Designing a nanobody against an Alicyclobacillus OmpR/PhoB-type domain

The target is an OmpR/PhoB-type domain-containing protein from Alicyclobacillus, possibly just one domain of it.

Target sequence: MRSGKEILLSDMEFRLLDELFRKRNQIVPTSDLIYALWNTVPTACRANLANLIYRLRNHLGDRSLIVSVHGVGYMLRVSQDYLERIVNQMVTMVVA

Starting nanobody: EVQLVESGGGLVQAGGSLRLSCVASGITGDLDFMAWYRQPPGNERDWVATIVYEFTYYADSVKGRFTVSRDNAKNTLYLQMNSLEPEDTATYYCWDYYRDIWGQGTLVTVSS

This is the structural model for those sequences.
Amino acid sequence: MRSGKEILLSDMEFRLLDELFRKRNQIVPTSDLIYALWNTVPTACRANLANLIYRLRNHLGDRSLIVSVHGVGYMLRVSQDYLERIVNQMVTMVVA
Amino acid sequence: EVQLVESGGGLVQAGGSLRLSCVASGITGDLDFMAWYRQPPGNERDWVATIVYEFTYYADSVKGRFTVSRDNAKNTLYLQMNSLEPEDTATYYCWDYYRDIWGQGTLVTVSS
Repeated sequence: MRSGKEILLSDMEFRLLDELFRKRNQIVPTSDLIYALWNTVPTACRANLANLIYRLRNHLGDRSLIVSVHGVGYMLRVSQDYLERIVNQMVTMVVA
Repeated sequence: EVQLVESGGGLVQAGGSLRLSCVASGITGDLDFMAWYRQPPGNERDWVATIVYEFTYYADSVKGRFTVSRDNAKNTLYLQMNSLEPEDTATYYCWDYYRDIWGQGTLVTVSS
């Protein structure tokens, strides 16, 4: 299979993206993200979340898409440009 | 292991309708970045429709006739195809954008 897409997300990165997208353009508290991803108390996984955010940021190709709000949480910025970029990648993908 | 399986293809007369299904297995319910493609006989695979969460996008050739939708409880992506034309004859594939996984395809033949 040929693919024009350069980025593959891990299962955990995809789950993080999904949680942030559900409340896109709004800050999602760190505690809510940790509960959604690991079903546990916030203090158990803070480093794990930070590492996951770092990897997701890099894999999305635009580090500005995920905004960190210190002491509060994270927000995915979803704009028309973001959506158009995804669709354009799908439209322009060459598949033999 | 994540797999996508299309079904619902078949032979239909021009003007008819078909509903294609794409069932995902081995996932945790994340069919939020999905697309349909089609490959006409002897041609390259062309983009048909995309769904990103609640947002949908269509190729000009199918706008108004095709509708993409999703049932997360069943891990299933759908393509409703109405007012079919002979030019819609192709093998139809679903594709998961972030996982880069294709289904095996389902053949749609539209007779004149």

The site spans helical target residues, including F14, L17, D18, F21 and a stretch from L83 to V91, with loops contributing I7 to L9, R24, M93 and V95. Nanobody numbering is sequential, and every mutation is in the binder. All structures and binding verdicts here come from computation, not experiment. Each step is compared with the working design, the best so far.

Problem. Step 1 changes D to E at position 32, Y to W at 53 and F to R at 55. D32 lies near the target's like-charged D18, Y53 hydrogen-bonds to D18 and touches target F21, and F55 meets target L83. What is the binding verdict?

Solution. Unfavorable: much weaker predicted binding, with no reliable placement. E keeps the negative charge and R brings charge to a greasy contact; either could contribute.

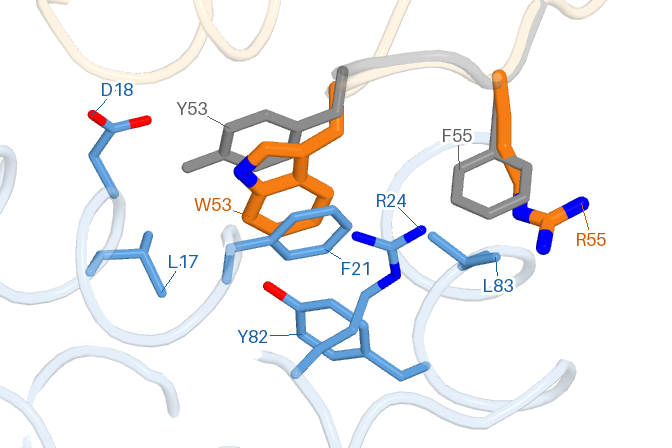
Y to W at 53 and F to R at 55, overlaid on the earlier pose near target D18, F21 and L83, with old side chains gray, new ones orange and the target blue. Here and below, any dashes link polar atoms that lie close in one sampled model; the text goes by what most predictions agree on, which may be fewer bonds.

Problem. Binder F33 rests on target L17 and I86, T50 on M90, and F55 on L83. Does step 2, F to V at position 33, T to Q at 50 and F to V at 55, weaken binding?

Solution. Yes, greatly, in the prediction. No dependable pose emerges, perhaps because valines cannot fill the space of rings.

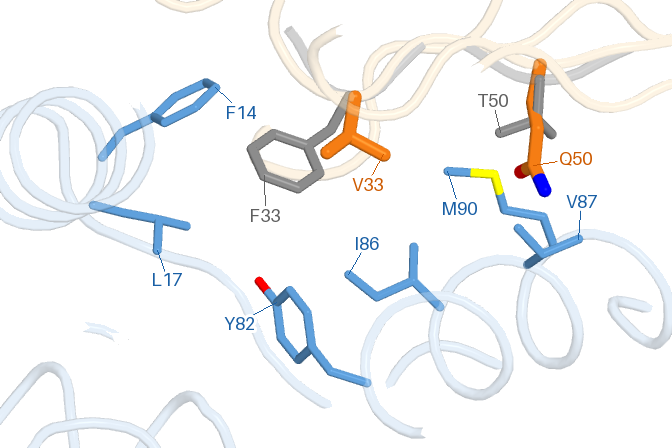
F to V at 33 and T to Q at 50, overlaid on the earlier pose near target L17, I86 and M90.

Problem. Binder D30 sits near target D18, and D100 hydrogen-bonds to target S3. If step 3 changes D to S at position 30 and D to H at 100, should we expect improvement?

Solution. Yes, improvement is expected. S30 hydrogen-bonds to D18, plausibly turning repulsion into attraction, while H100 lies against target I7 and bonds to its backbone. Both mutations enter the working design.

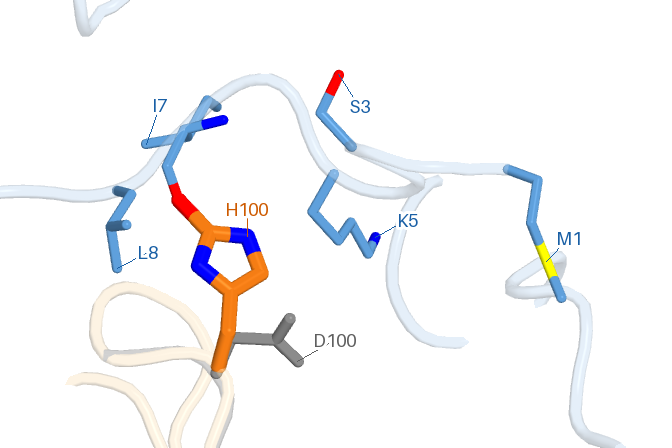
D to H at 100, near target S3 and I7.

Problem. Step 4 changes V to M at position 52, Y to N at 53 and Y to F at 97. V52 grazes target L83 and I86, Y53 engages D18 and F21, and Y97 touches I86 and M90 and hydrogen-bonds to Q89. Harmful or helpful?

Solution. Very harmful, by prediction, with no trustworthy pose. Losing the ring at 53 is one possible cause.

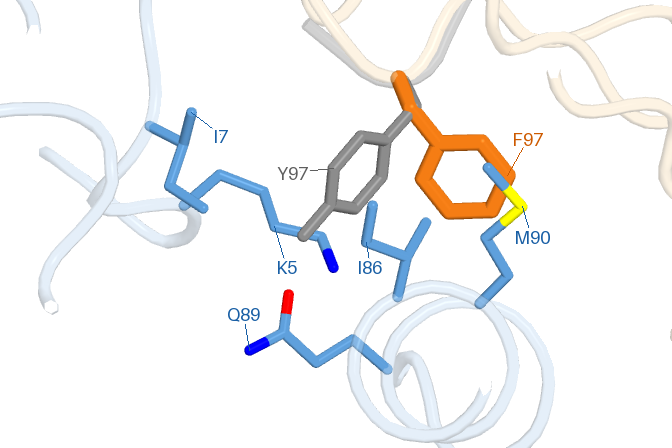
Y to F at 97, overlaid on the earlier pose near target I86, Q89 and M90.

Problem. Binder T50 touches target M90, and Y98 nestles among target I7, L9, F14, L17 and L60. Would step 5, T to K at position 50 and Y to V at 98, help or hurt?

Solution. It is predicted to hurt. The binder docks differently, with K50 hydrogen-bonding to target N88 and V98 reaching only F14. Valine seems too small for this hollow.

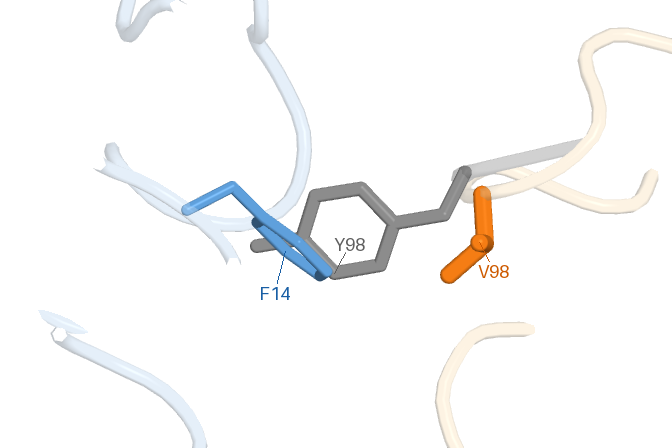
Y to V at 98 beside target F14, with the old binder overlaid on the new pose.

Problem. Step 6 changes E to F at position 54, F to L at 55 and D to N at 96. E54 forms a salt bridge with target R24, F55 touches L83, and D96 has no steady partner. Gain or loss?

Solution. Seemingly a large predicted loss. F54 and L55 only brush their partners, and Y53 loses its bond to target D18. A new salt bridge from binder R99 to target D11 apparently cannot compensate.

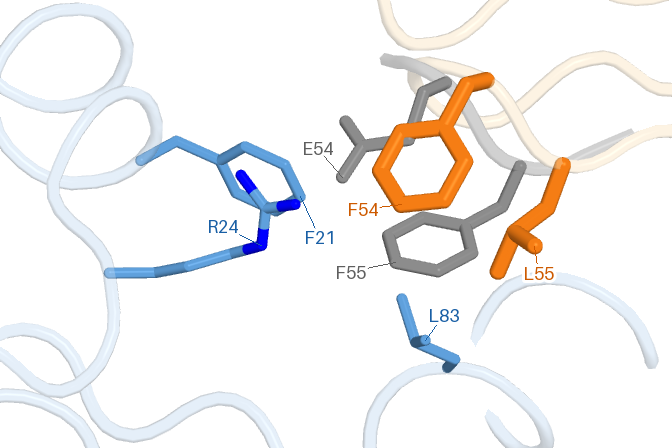
E to F at 54 and F to L at 55, near target F21, R24 and L83.

Problem. Binder F33 contacts target L17 and I86, and W95 contacts M93. What is the verdict on step 7, F to V at position 33 and W to V at 95?

Solution. Unfavorable: far weaker computed binding and no settled pose. Shrinking both aromatics probably leaves gaps.

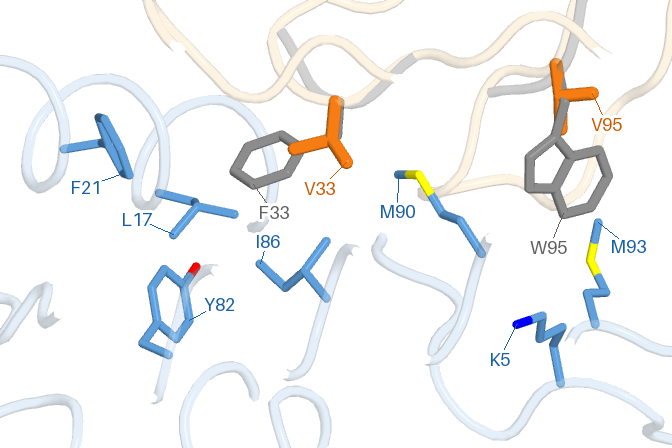
F to V at 33 and W to V at 95, overlaid on the earlier pose near target L17, I86 and M93.

Problem. Binder Y53 bonds to target D18 and leans on F21, while E54 pairs with R24. Does step 8, Y to F at position 53 and E to R at 54, make a weaker binder?

Solution. Yes, weaker as modelled. F53 still meets F21 but lacks the hydroxyl for D18, and R54 faces a like charge in R24. Both changes plausibly cost something.

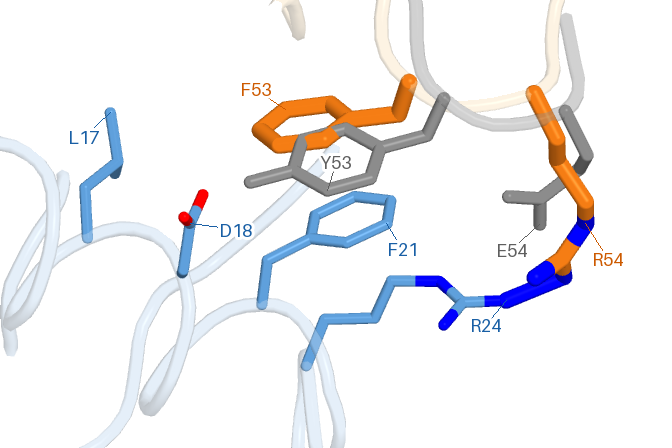
Y to F at 53 and E to R at 54, near target D18, F21 and R24.

Problem. Step 9 changes D to N at position 32, V to M at 52 and Y to F at 98. D32 neighbors target D18, V52 grazes L83 and I86, and Y98 fills the hollow by L9 and F14. Should we expect improvement?

Solution. Yes, the prediction improves. N32 hydrogen-bonds to D18, the longer M52 settles against L83 and I86, and F98 keeps target L9, F14, L17 and L60. Less repulsion and fuller packing are likely reasons. All three mutations carry forward.

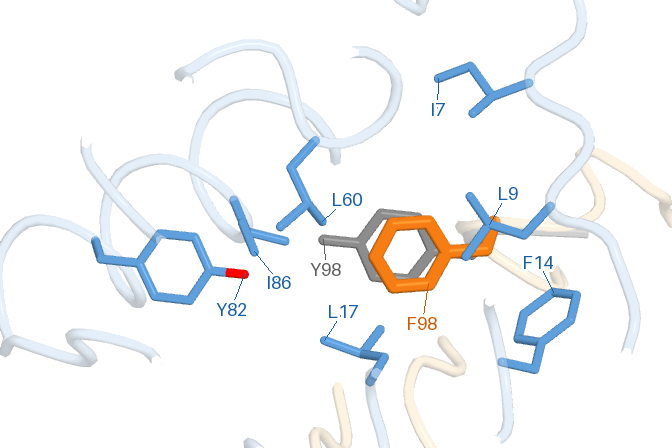
Y to F at 98, among target L9, F14, L17 and L60.

Problem. Binder W95 touches target M93, while Y97 touches I86 and M90 and hydrogen-bonds to Q89. Is step 10, W to M at position 95 and Y to F at 97, harmful or helpful?

Solution. Helpful, the modelling suggests. M95 keeps M93, and F97 gives up the hydrogen bond but lies against I86, Q89, M90 and M93. Binder F33 moves onto target F14 and D18, and Y53 gains a bond to D18's backbone. Snug packing seems to outweigh the lost bond, and both mutations stay. Step 4 also contained M52 and F97, so suspicion there now falls on N53.

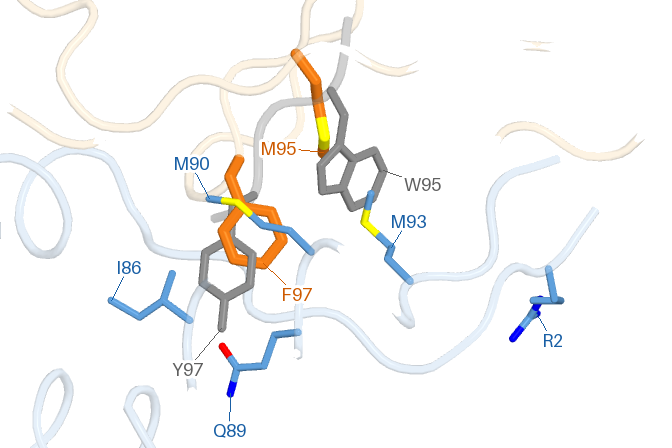
W to M at 95 and Y to F at 97, near target I86, Q89, M90 and M93.

Problem. Step 11 changes S to Y at position 30, T to P at 50 and R to Q at 99. These positions meet target D18, M90 and F14, respectively. Would this help or hurt?

Solution. It hurts badly in the model. The pose shifts, P50 meets target V87 and V91, Y30 hardly reaches D18, and Q99 has no steady partner. N32 also lets go of D18, so disrupted hydrogen bonding may be responsible.

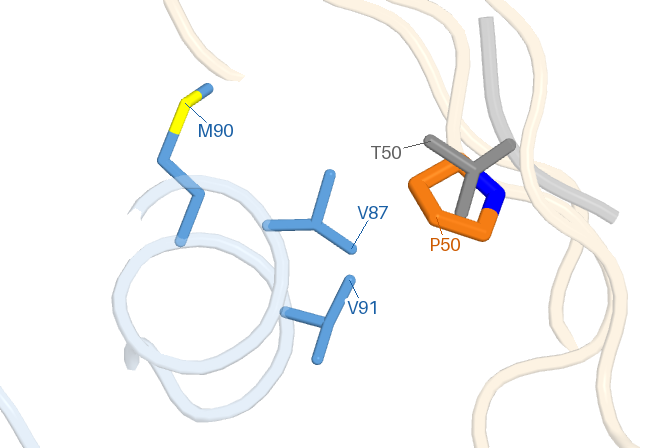
T to P at 50, near target V87, M90 and V91.

Problem. Binder F33 now touches target F14, D18 and F21; F55 touches F21, R24 and L83; and F98 touches I7, L9, F14, L17 and I86. Is step 12, F to L at positions 33, 55 and 98, a gain or a loss?

Solution. Apparently a heavy predicted loss. L33 moves to target I86 and M90, L55 keeps only L83, and L98 only F14. Hydrophobicity alone seems insufficient without the rings' breadth.

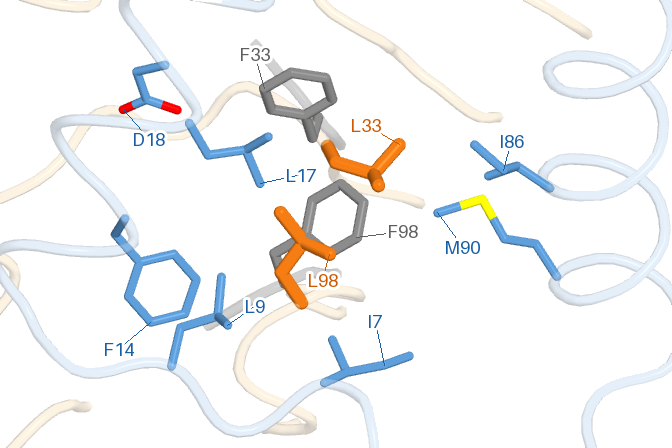
F to L at 33 and 98, near target L9, F14, I86 and M90.

Problem. Step 13 changes F to Y at position 33, F to R at 98 and H to N at 100. Both phenylalanines contact target F14 and its neighbors, and H100 now touches target L8. What is the verdict?

Solution. Unfavorable: much weaker predicted binding, without a credible pose. Burying arginine's charge in a hydrophobic hollow is a likely culprit.

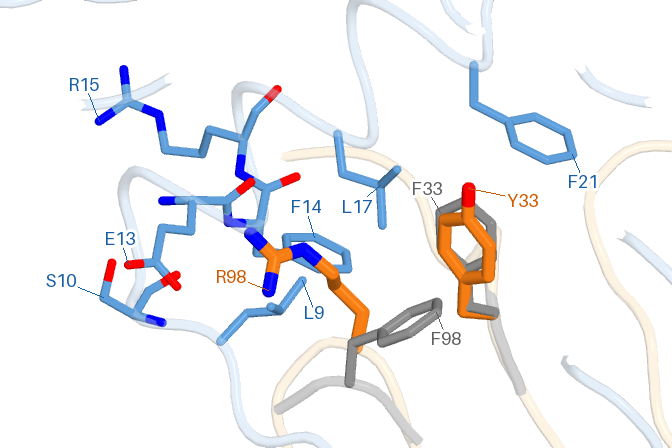
F to Y at 33 and F to R at 98, overlaid on the earlier pose near target L9, F14 and L17.

Problem. Binder F97 spans target I86, Q89, M90 and M93, and F98 occupies the hollow between I7 and I86. Does step 14, F to I at position 97 and F to V at 98, weaken binding?

Solution. Yes, sharply, as computed. I97 retains only M90, and V98 keeps target L9, F14 and L17 but loses I7 and I86. These branched side chains probably lack the reach.

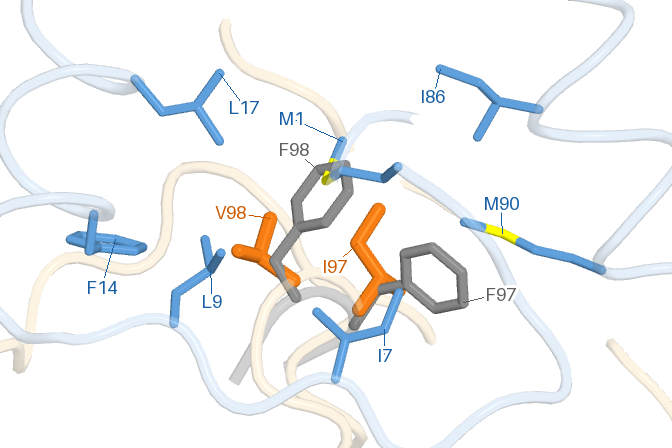
F to I at 97 and F to V at 98, near target L9, F14, I86 and M90.

Problem. Step 15 changes F to I at position 33, Y to D at 53 and R to F at 99. F33 and Y53 both engage target D18 and F21, and R99 touches F14. Should we expect improvement?

Solution. No, expect a steep decline, with no convincing placement. Two rings go, and D53 could repel D18.

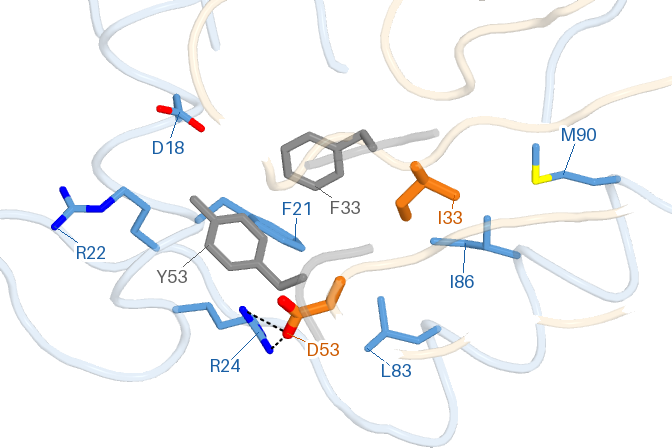
F to I at 33 and Y to D at 53, overlaid near target D18, F21 and R22.

Problem. Binder Y53 now bonds to target D18's side chain and backbone and touches F21 and R22, while E54 still pairs with R24. Step 16 repeats Y to F at position 53 and E to R at 54. Harmful or helpful this time?

Solution. Severely harmful in the prediction, and the pose is now uncertain. The missing hydroxyl and reversed charge presumably matter again.

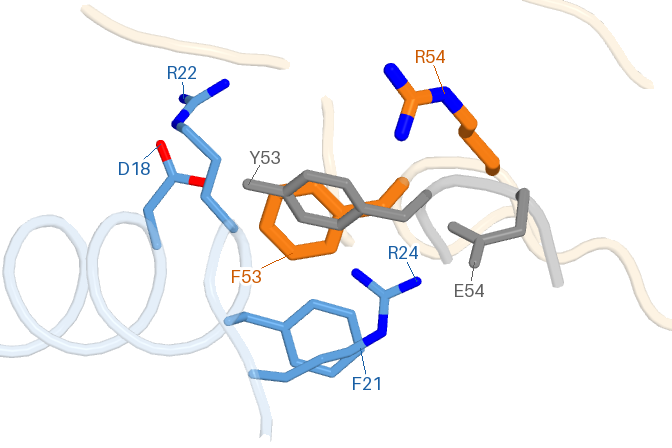
Y to F at 53 and E to R at 54, near target D18, F21 and R24.

Problem. Binder I27 has no steady contact, and N32 hydrogen-bonds to target D18. Would step 17, I to V at position 27 and N to D at 32, help or hurt?

Solution. It is expected to hurt. V27 finds no steady partner either, while D32 puts negative charge back beside D18, the likelier cause.

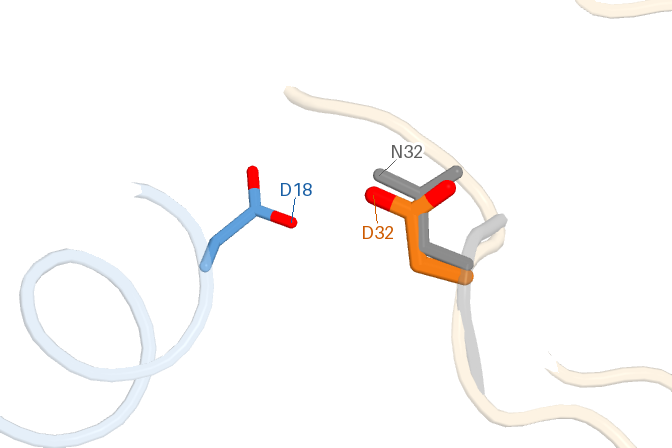
N to D at 32, beside target D18.

Problem. Binder F33 and Y53 together cover target F14, D18, F21 and R22. Is step 18, F to M at position 33 and Y to V at 53, a gain or a loss?

Solution. Seemingly a large computed loss, with no firm pose. Neither replacement offers a flat ring, which may be what this helix requires.

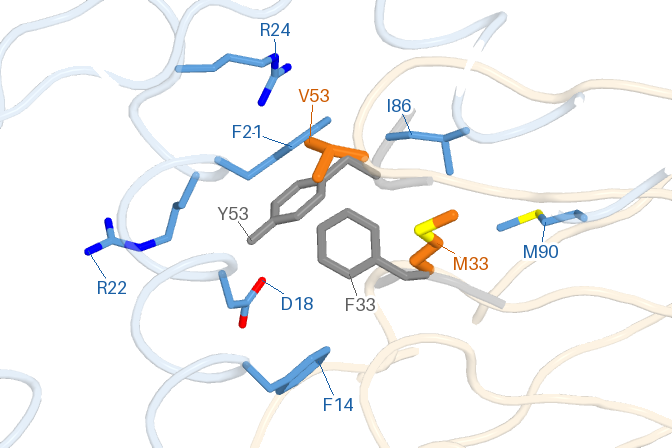
F to M at 33 and Y to V at 53, overlaid on the earlier pose near target F14, D18 and F21.

The best design is the one from step 10, which also carries the mutations of steps 3 and 9. It is predicted to bind far better than the start, through a confidently modelled interface.

Final sequence: EVQLVESGGGLVQAGGSLRLSCVASGITGSLNFMAWYRQPPGNERDWVATIMYEFTYYADSVKGRFTVSRDNAKNTLYLQMNSLEPEDTATYYCMDFFRHIWGQGTLVTVSS

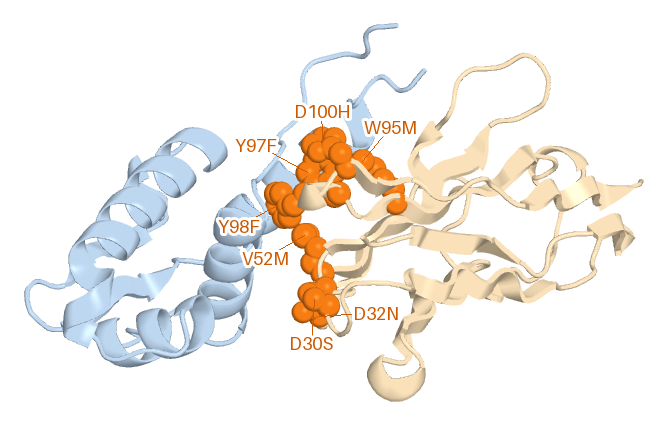
The final complex, with the target pale blue, the binder pale orange and side chains that differ from the start as orange spheres.

So what does this target want? Mutations came in groups, so individual credit is inferred. The predictions favor aromatic rings at binder positions 33, 55, 97 and 98, covering the hydrophobic surface around target F14, F21, L83, I86 and M90. Methionine suits 52, against L83 and I86, and 95, against M93. Binder Y37 and W47, never varied, add contacts around target M90.

Around target D18, the predictions favor neutral hydrogen-bonding side chains: S30, N32 and Y53, whose ring also covers F21. They favor E54 opposite target R24, and keeping T50 against M90. What they disfavor is acid beside D18, positive charge beside R24 or in the hydrophobic patches, and smaller side chains in place of the rings at 33, 53, 55, 97 and 98.